# Mutating a nanobody against cyclic pyranopterin monophosphate synthase

The starting design is a 126-residue nanobody that sits against the β-strands and an adjoining loop of its target, cyclic pyranopterin monophosphate synthase from Syntrophomonas wolfei subsp. wolfei. All structures and effects on binding here are computed, and none has been tested experimentally.

Target: MNFTHINEQGYARMVDVSSKNDSERIAIAQAIVKMQPETMGKIRDGAIKKGDVLGVAQIAGIMGAKQTSALIPMCHPLNLTSVNLEFAFDEVNASIIIEAEVKTTGKTGVEMEAITAVSVAALTIYDMSKAVDRWMEITDIKLLEKSGGKSGHLVRD

Starting binder: AVQLQASGGGFVQPGGSLRLSCAASGFTSGFYYMGWFRQAPGKEREFVSAILEATDSTYYADSVKGRFTISRDNSKNTVYLQMNSLRAEDTATYYCARMRARVKADYRDPSEYTVWGQGTQVTVSS

The predicted pose of the binder on its target:
């Protein structure tokens, strides 16, 4: 396999997708924010002073998906057709799990948009909660699933 | 649509072991608990165990802690319940179920589960 983001002189480039047909493209990504059990309880109960942590994180993640090409230099700007984030609490590990599903109709996939969405949501959880928990950890930022394009449907093992 | 198939039930003497399996098909993405519930004749369905698929965190009813182990094989979309040190009071029809893991959902509450497998009978008798 050749690196597609590298030109013949060995410099970075955006991949040429001019000849590709539009198709529906979907990507799903995950991140985890580890914290103290007390912090997680405060987020669940709405007891964080800055407001609804998960509601703000959802909006921030959506904005992050939309801004992906501004942050990740070789990503094409895309017209996203859907961005959805969901959250779950893991009481055993005192963690918030974040999932983002991103969709587009276009010439390239939305893997980076999904990954950026969960990353920005995780940063927002961190920022809003840091006054009560300084040492949270953002971990396990990963792609879970994609579909569309030449690769077809792929699911992480 | 997600479909679940529970299997592995049977007859066993007190102190014996059985391993239940719950095979899932028709998956969609998202956060899910996979749970085991049981129902004896004339009783309500009760929580046995659950696993959170995202982290493999496990949960148990007090009556089965230390005797039962829930586990998952992601490559086969299968959840297992290893039941050791079985007792007469474990006799029941066992069901596997799946629910979306929402922020305020209770994995112990059977009404939160939207997909149910067919039951498999476990009978513990001397």
């Amino acid at each position: 396999m050749n690196f597609t983001h590298i030109n013949e002189q060995g410099y970075a480039r955006m991949v040429d997708v001019s000849s590709k047909n539009d198709s529906e493209r979907i990507a799903i990504a995950q991140a985890i924010v580890k914290m103290q059990p007390e912090t997680m309880g405060k987020i669940r109960d709405g007891a964080i002073k800055k407001g609804d942590v998960l509601g703000v994180a959802q909006i921030a993640g959506i904005m992050g998906a939309k801004q992906t090409s501004a942050l990740i230099p070789m990503c094409h700007p895309l017209n996203l057709t859907s961005v959805n984030l969901e959250f779950a609490f893991d009481e055993v590990n005192a963690s918030i799990i974040i999932e983002a599903e991103v969709k587009t109709t276009g010439k390239t996939g939305v893997e980076m948009e999904a990954i950026t969405a969960v990353s920005v949501a995780a940063l927002t959880i961190y920022d809003m909660s840091k006054a009560v928990d300084r040492w949270m950890e953002i971990t396990d930022i990963k792609l879970l699933e994609k579909s569309g394009g030449k690769s077809g449907h792929l699911v992480r093992d | 649509a997600v479909q679940l198939q529970a299997s592995g039930g049977g007859f066993v003497q007190p102190g014996g072991s059985l391993r239940l399996s719950c095979a899932a098909s028709g998956f969609t993405s998202g956060f899910y608990y996979m749970g085991w519930f049981r129902q004896a004749p004339g009783k309500e369905r009760e929580f046995v165990s659950a696993i959170l698929e995202a982290t493999d965190s496990t949960y148990y009813a007090d009556s089965v802690k230390g005797r039962f182990t829930i586990s998952r094989d992601n490559s086969k979309n299968t959840v297992y319940l290893q039941m050791n040190s079985l007792r007469a009071e474990d006799t029941a029809t066992y069901y596997c179920a799946r629910m979306r893991a929402r922020v305020k959902a209770d994995y112990r509450d059977p009404s939160e589960y939207t997909v149910w497998g067919q039951g498999t009978q476990v009978t513990v008798s001397s």

Numbering is sequential along each chain, not by an antibody scheme.

In the binder's CDR1, the G30 backbone hydrogen-bonds to target E99, and F31 lies across target F87, A88, I97, I98 and E99. In CDR2, L52 rests on target D90, while A54 and T55 meet target I97. Binder T55 and S57 hydrogen-bond to target D90, S57 also bonds to target N93, and S57 and Y59 cover target V92. In CDR3, R100 forms a salt bridge with target E86, and V103 nestles against target L54 and F87.

Each design is made from, and compared with, the best so far, called the parent.

## 1. L52N+T55H

When L52N+T55H is introduced into the parent, predicted binding declines sharply. Both original residues contact target D90, and the mutant cannot be placed reliably. Losing the threonine hydroxyl is a plausible cause, but the two mutations are not separated.

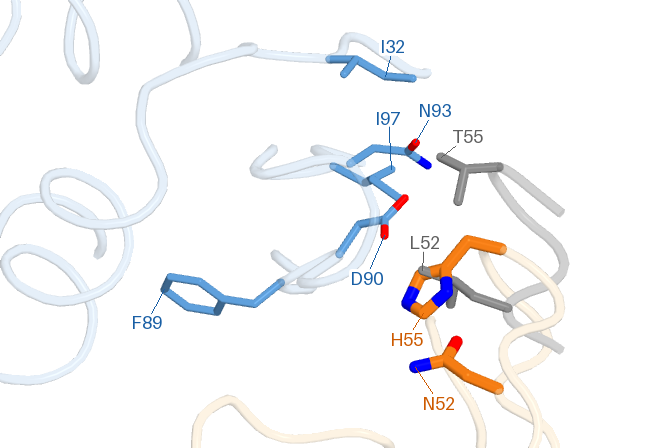
L52N+T55H near target D90, N93 and I97, with old side chains in gray, new ones in orange and target residues in blue. Only one of the repeated predictions is pictured each time, with dashes for its possible hydrogen bonds; a bond that most other predictions lack is treated as absent in the text.

## 2. T55H+V103I

With T55H+V103I, modeled binding suffers. The pose is again uncertain. Histidine may fit poorly where threonine meets target D90 and I97, although isoleucine could also crowd target L54 and F87.

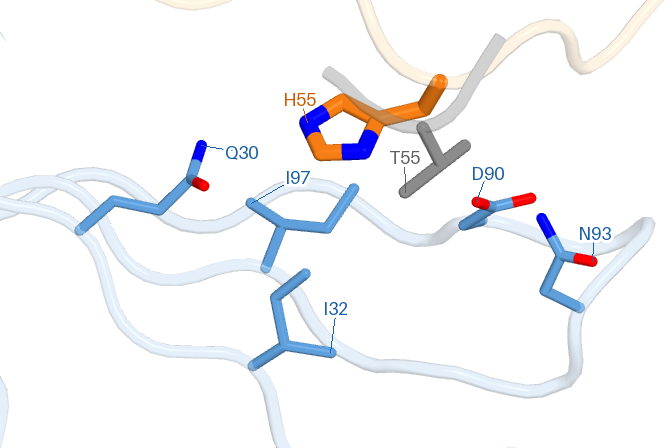
T55H near target D90, N93 and I97.

## 3. T55K+A101M

Per the model, T55K+A101M probably lowers affinity greatly. Lysine removes the hydroxyl that bonds to target D90, and methionine adds bulk where alanine only grazes target F87 and A88. No dependable pose emerges, so a positive charge apparently does not guarantee a fit beside this aspartate.

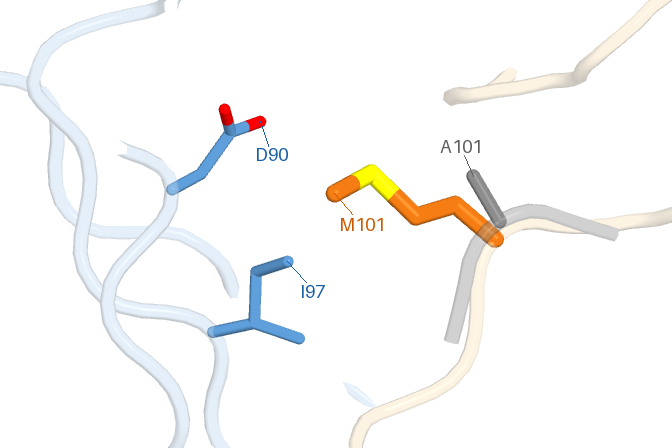
A101M near target D90 and I97, with the parent overlaid on the new pose.

## 4. F31R+S57Y

When F31R+S57Y enters the parent, predicted binding falls steeply. The new contacts cannot be trusted. Arginine brings charge to the largely nonpolar patch around target A88 and I97, and tyrosine may be too long to reproduce serine's bonds to target D90 and N93.

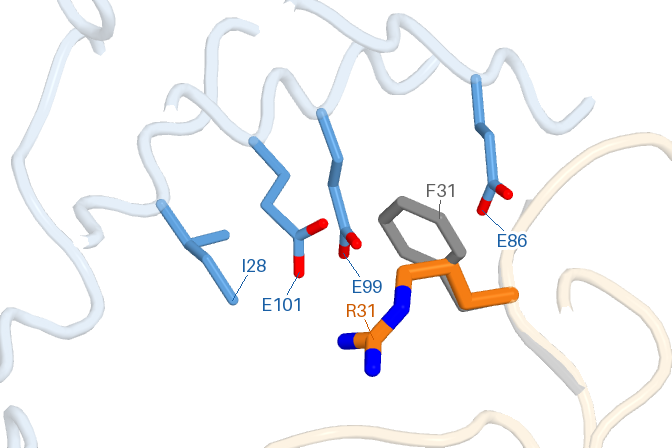
F31R near target E86 and E99, with the parent overlaid on the new pose.

## 5. F31V+V103T

With F31V+V103T, modeled binding improves. V31 keeps only target A88 and I97 from the ring's wider footprint. T103 retains target F87 and trades target L54 for F89, while binder L52 gains target I97. A smaller residue at 31 may let the loops settle, though either mutation could be responsible. This design becomes the parent.

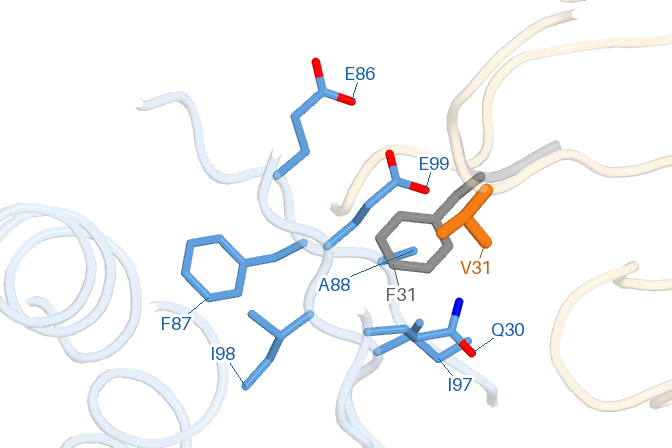
F31V near target F87, A88, I97 and E99.

## 6. A101K+R102M

Per the model, A101K+R102M probably lowers affinity. Both old residues scarcely reach the target, whereas K101 forms a salt bridge with target E86 and M102 meets target A88. Other contacts shift: the backbone bond to target E99 passes from binder G30 to V31, and packing is lost between binder L52 and target I97 and between binder T55 and target D90. The gains seem to cost more in fit than they return.

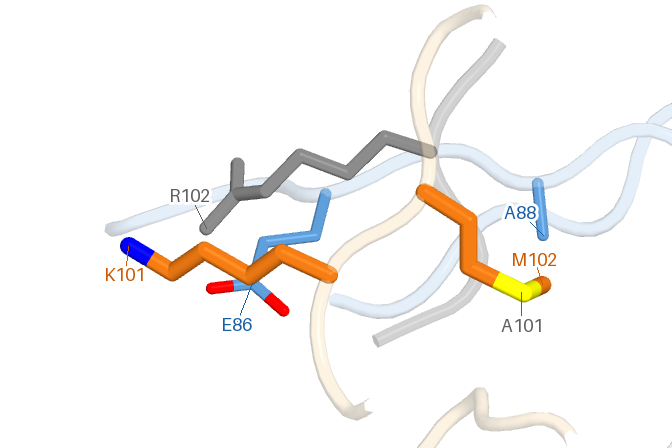
A101K+R102M near target E86 and A88, with the parent overlaid on the new pose.

## 7. V31L+T103V

When V31L+T103V is introduced, predicted binding improves. L31 extends beyond target A88 and I97 to F87 and E99, and its backbone bonds to the latter. The restored V103 regains target L54 while keeping F87 and F89, and binder S29 forms hydrogen bonds with target E145.

This design becomes the parent. It differs from the start only by F31L, which suggests that leucine fits this strand surface better than a rigid phenyl ring.

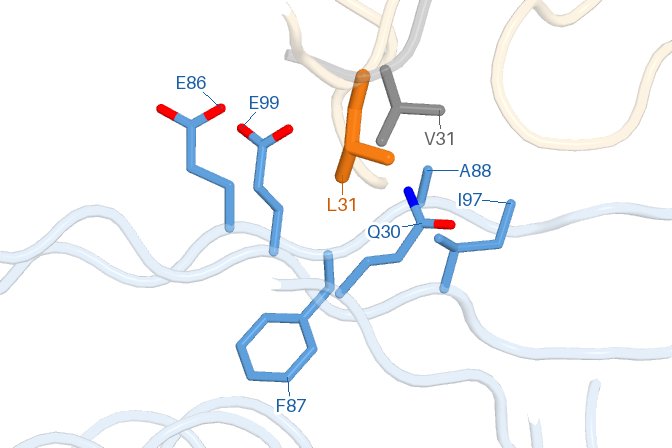
V31L near target F87, A88, I97 and E99.

## 8. L31N+S57F

With L31N+S57F, modeled binding suffers badly, and the binder finds no convincing placement. Asparagine puts a polar amide where leucine covers target A88 and I97, and phenylalanine cannot supply serine's hydrogen bonds to target D90 and N93. Both mismatches may contribute.

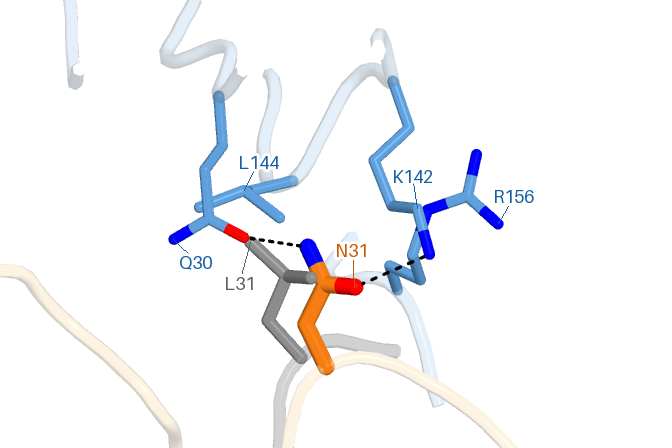
L31N near target Q30, L144 and R156, with the parent overlaid on the new pose.

## 9. S57F+V103G

Per the model, S57F+V103G probably causes a large drop in affinity. F57 lies against target I32, D90, N93 and I97, but serine's hydrogen bonds are gone. G103 makes a backbone bond to target F87 while giving up valine's packing against target L54, F87 and F89. Binder S29 also leaves target E145. The new contacts appear to be poor substitutes.

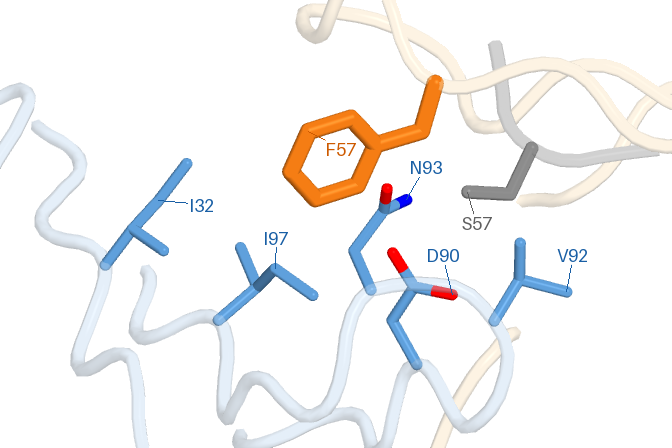
S57F near target I32, D90, N93 and I97.

## 10. L31Y+V103I

When the parent receives L31Y+V103I, predicted binding declines. The binder adopts a different pose: Y31 hydrogen-bonds to target D90, and I103 moves onto the patch around target A88, I97 and E99 that L31 occupies in the parent. The larger side chains may not fit the original arrangement.

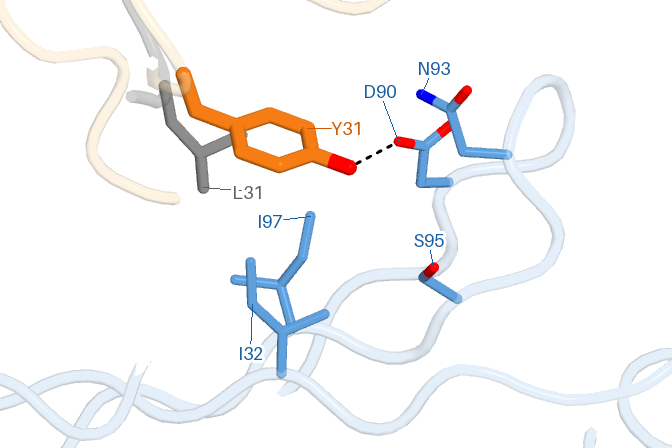
L31Y near target I32, D90 and I97, with the parent overlaid on the new pose.

## 11. G30R

With G30R, modeled binding is essentially unaffected. R30 keeps the backbone bond to target E99, touches target L144 and bonds to the backbone of target R156. Binder S29 meanwhile exchanges target E145 for E99. Gains and losses may cancel, and the parent keeps glycine.

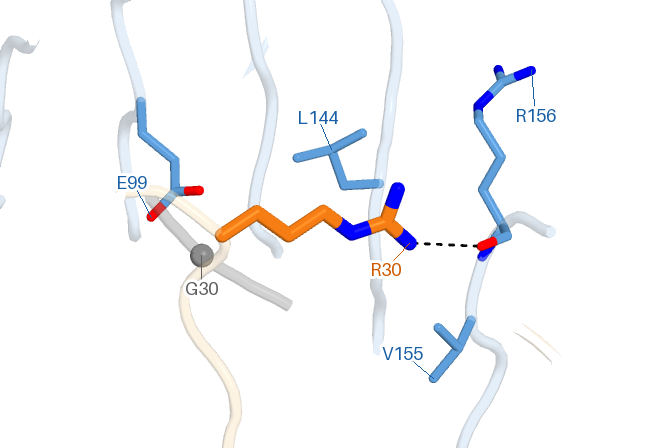
G30R near target E99, L144 and R156.

## 12. L31K+L52F

Per the model, L31K+L52F probably weakens affinity. K31 gains a salt bridge with target E86 but loses target I97, while F52 reaches the same target D90 and I97 as leucine. Binder S29 loses target E145. An ion pair may not repay lost nonpolar packing, although the bulkier F52 could share the blame.

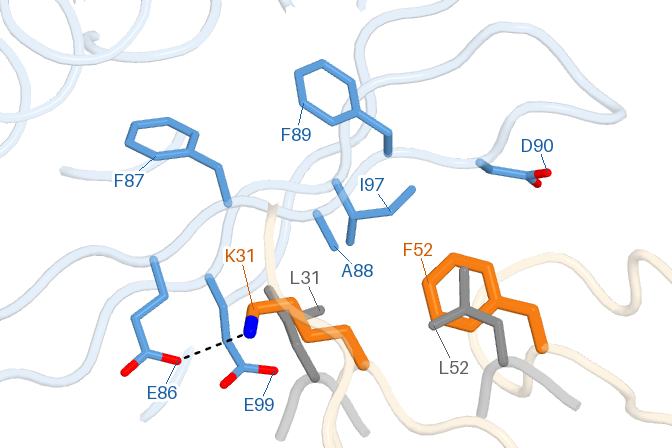
L31K+L52F near target E86, D90, I97 and E99.

## 13. S29R

When S29R is introduced, predicted binding holds steady. Arginine gives up serine's bonds to target E145, keeps target L144 and adds target I28. New peripheral contacts, including binder N74 with target D157, may offset contacts lost at binder G30, L31 and V103. The mutation is not kept.

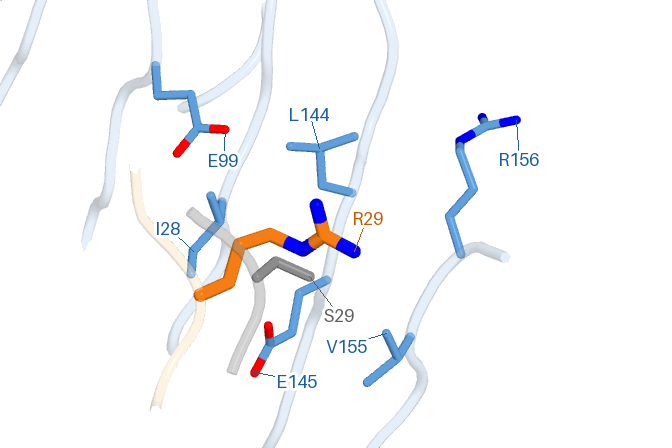
S29R near target I28, L144 and E145.

## 14. T58A

With T58A, modeled binding improves. Threonine and alanine alike only brush target V92, so direct contacts do not explain the result. The neighboring binder Y59 now rests on target E91 and bonds to its backbone, perhaps because CDR2 settles differently. This design becomes the parent.

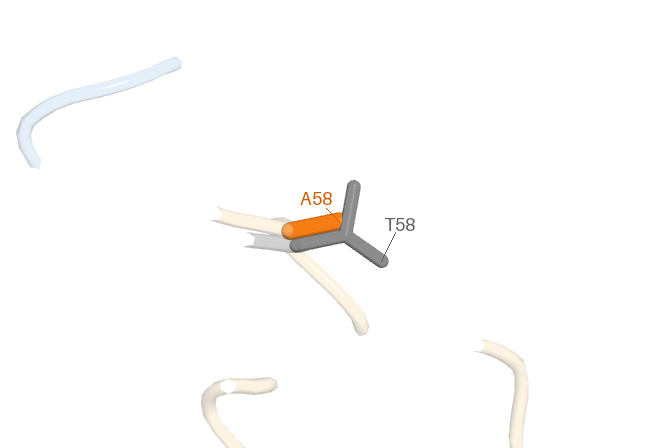
T58A, with no target residue close enough to be drawn.

## 15. G30R

Per the model, G30R probably lowers affinity in this parent. R30 again keeps its bond to target E99 and reaches target L144 and R156, but now binder L31 loses target A88. That loss may explain why a previously neutral mutation is unfavorable here.

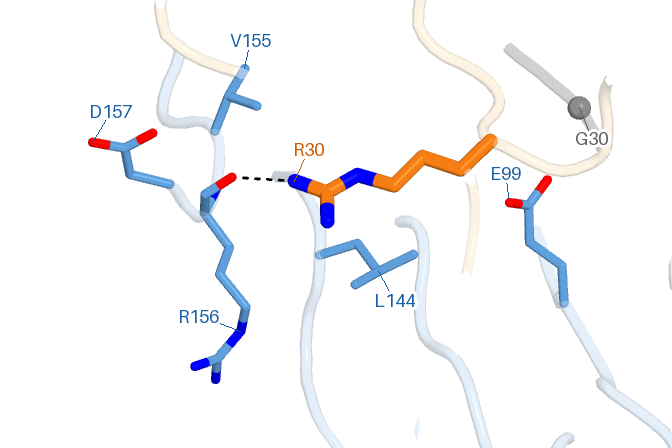
G30R near target E99, L144 and R156, with the parent overlaid on the new pose.

## 16. Y107N

When Y107N is introduced, predicted binding stays about level. Tyrosine only skims target E91, and asparagine makes no lasting contact. Binder Y59 trades packing against target E91 for a hydrogen bond to it. Position 107 seems to contribute little, and the parent is retained.

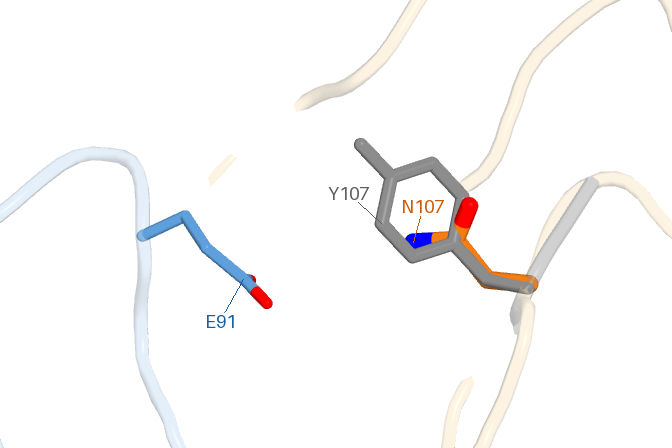
Y107N near target E91.

## The best design and what the target favors

The best design is the fourteenth, carrying F31L+T58A relative to the start. It is predicted to bind far better than the starting nanobody, with moderate confidence in the modeled interface.

Final binder: AVQLQASGGGFVQPGGSLRLSCAASGFTSGLYYMGWFRQAPGKEREFVSAILEATDSAYYADSVKGRFTISRDNSKNTVYLQMNSLRAEDTATYYCARMRARVKADYRDPSEYTVWGQGTQVTVSS

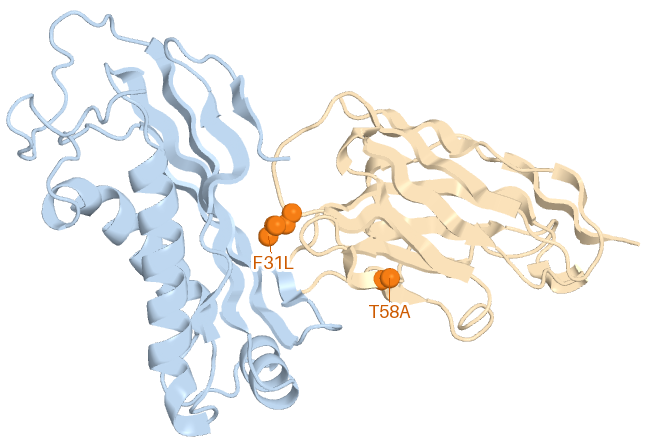
The final complex, with the target in pale blue, the binder in pale orange and the F31L+T58A side chains as orange spheres.

The predictions favor moderately sized aliphatic side chains over the target's strands: leucine at binder 31 against target F87, A88 and I97, and valine at binder 103 against target L54, F87 and F89. Around target D90 and N93 they favor the small hydroxyl residues T55 and S57 of the binder, with L52 alongside. Alanine is preferred to threonine at binder 58, beside Y59 on target E91 and V92. The backbone bond from binder G30 to target E99 and the salt bridge from binder R100 to target E86 complete the interface.

The predictions argue against bulky replacements at binder 55 or 57 and against charged, polar or aromatic residues at 31, although most of that evidence comes from paired mutations. They give no reward for adding arginine at binder 29 or 30, and they favor preserving the central packing and hydrogen bonds over adding salt bridges to this acidic surface.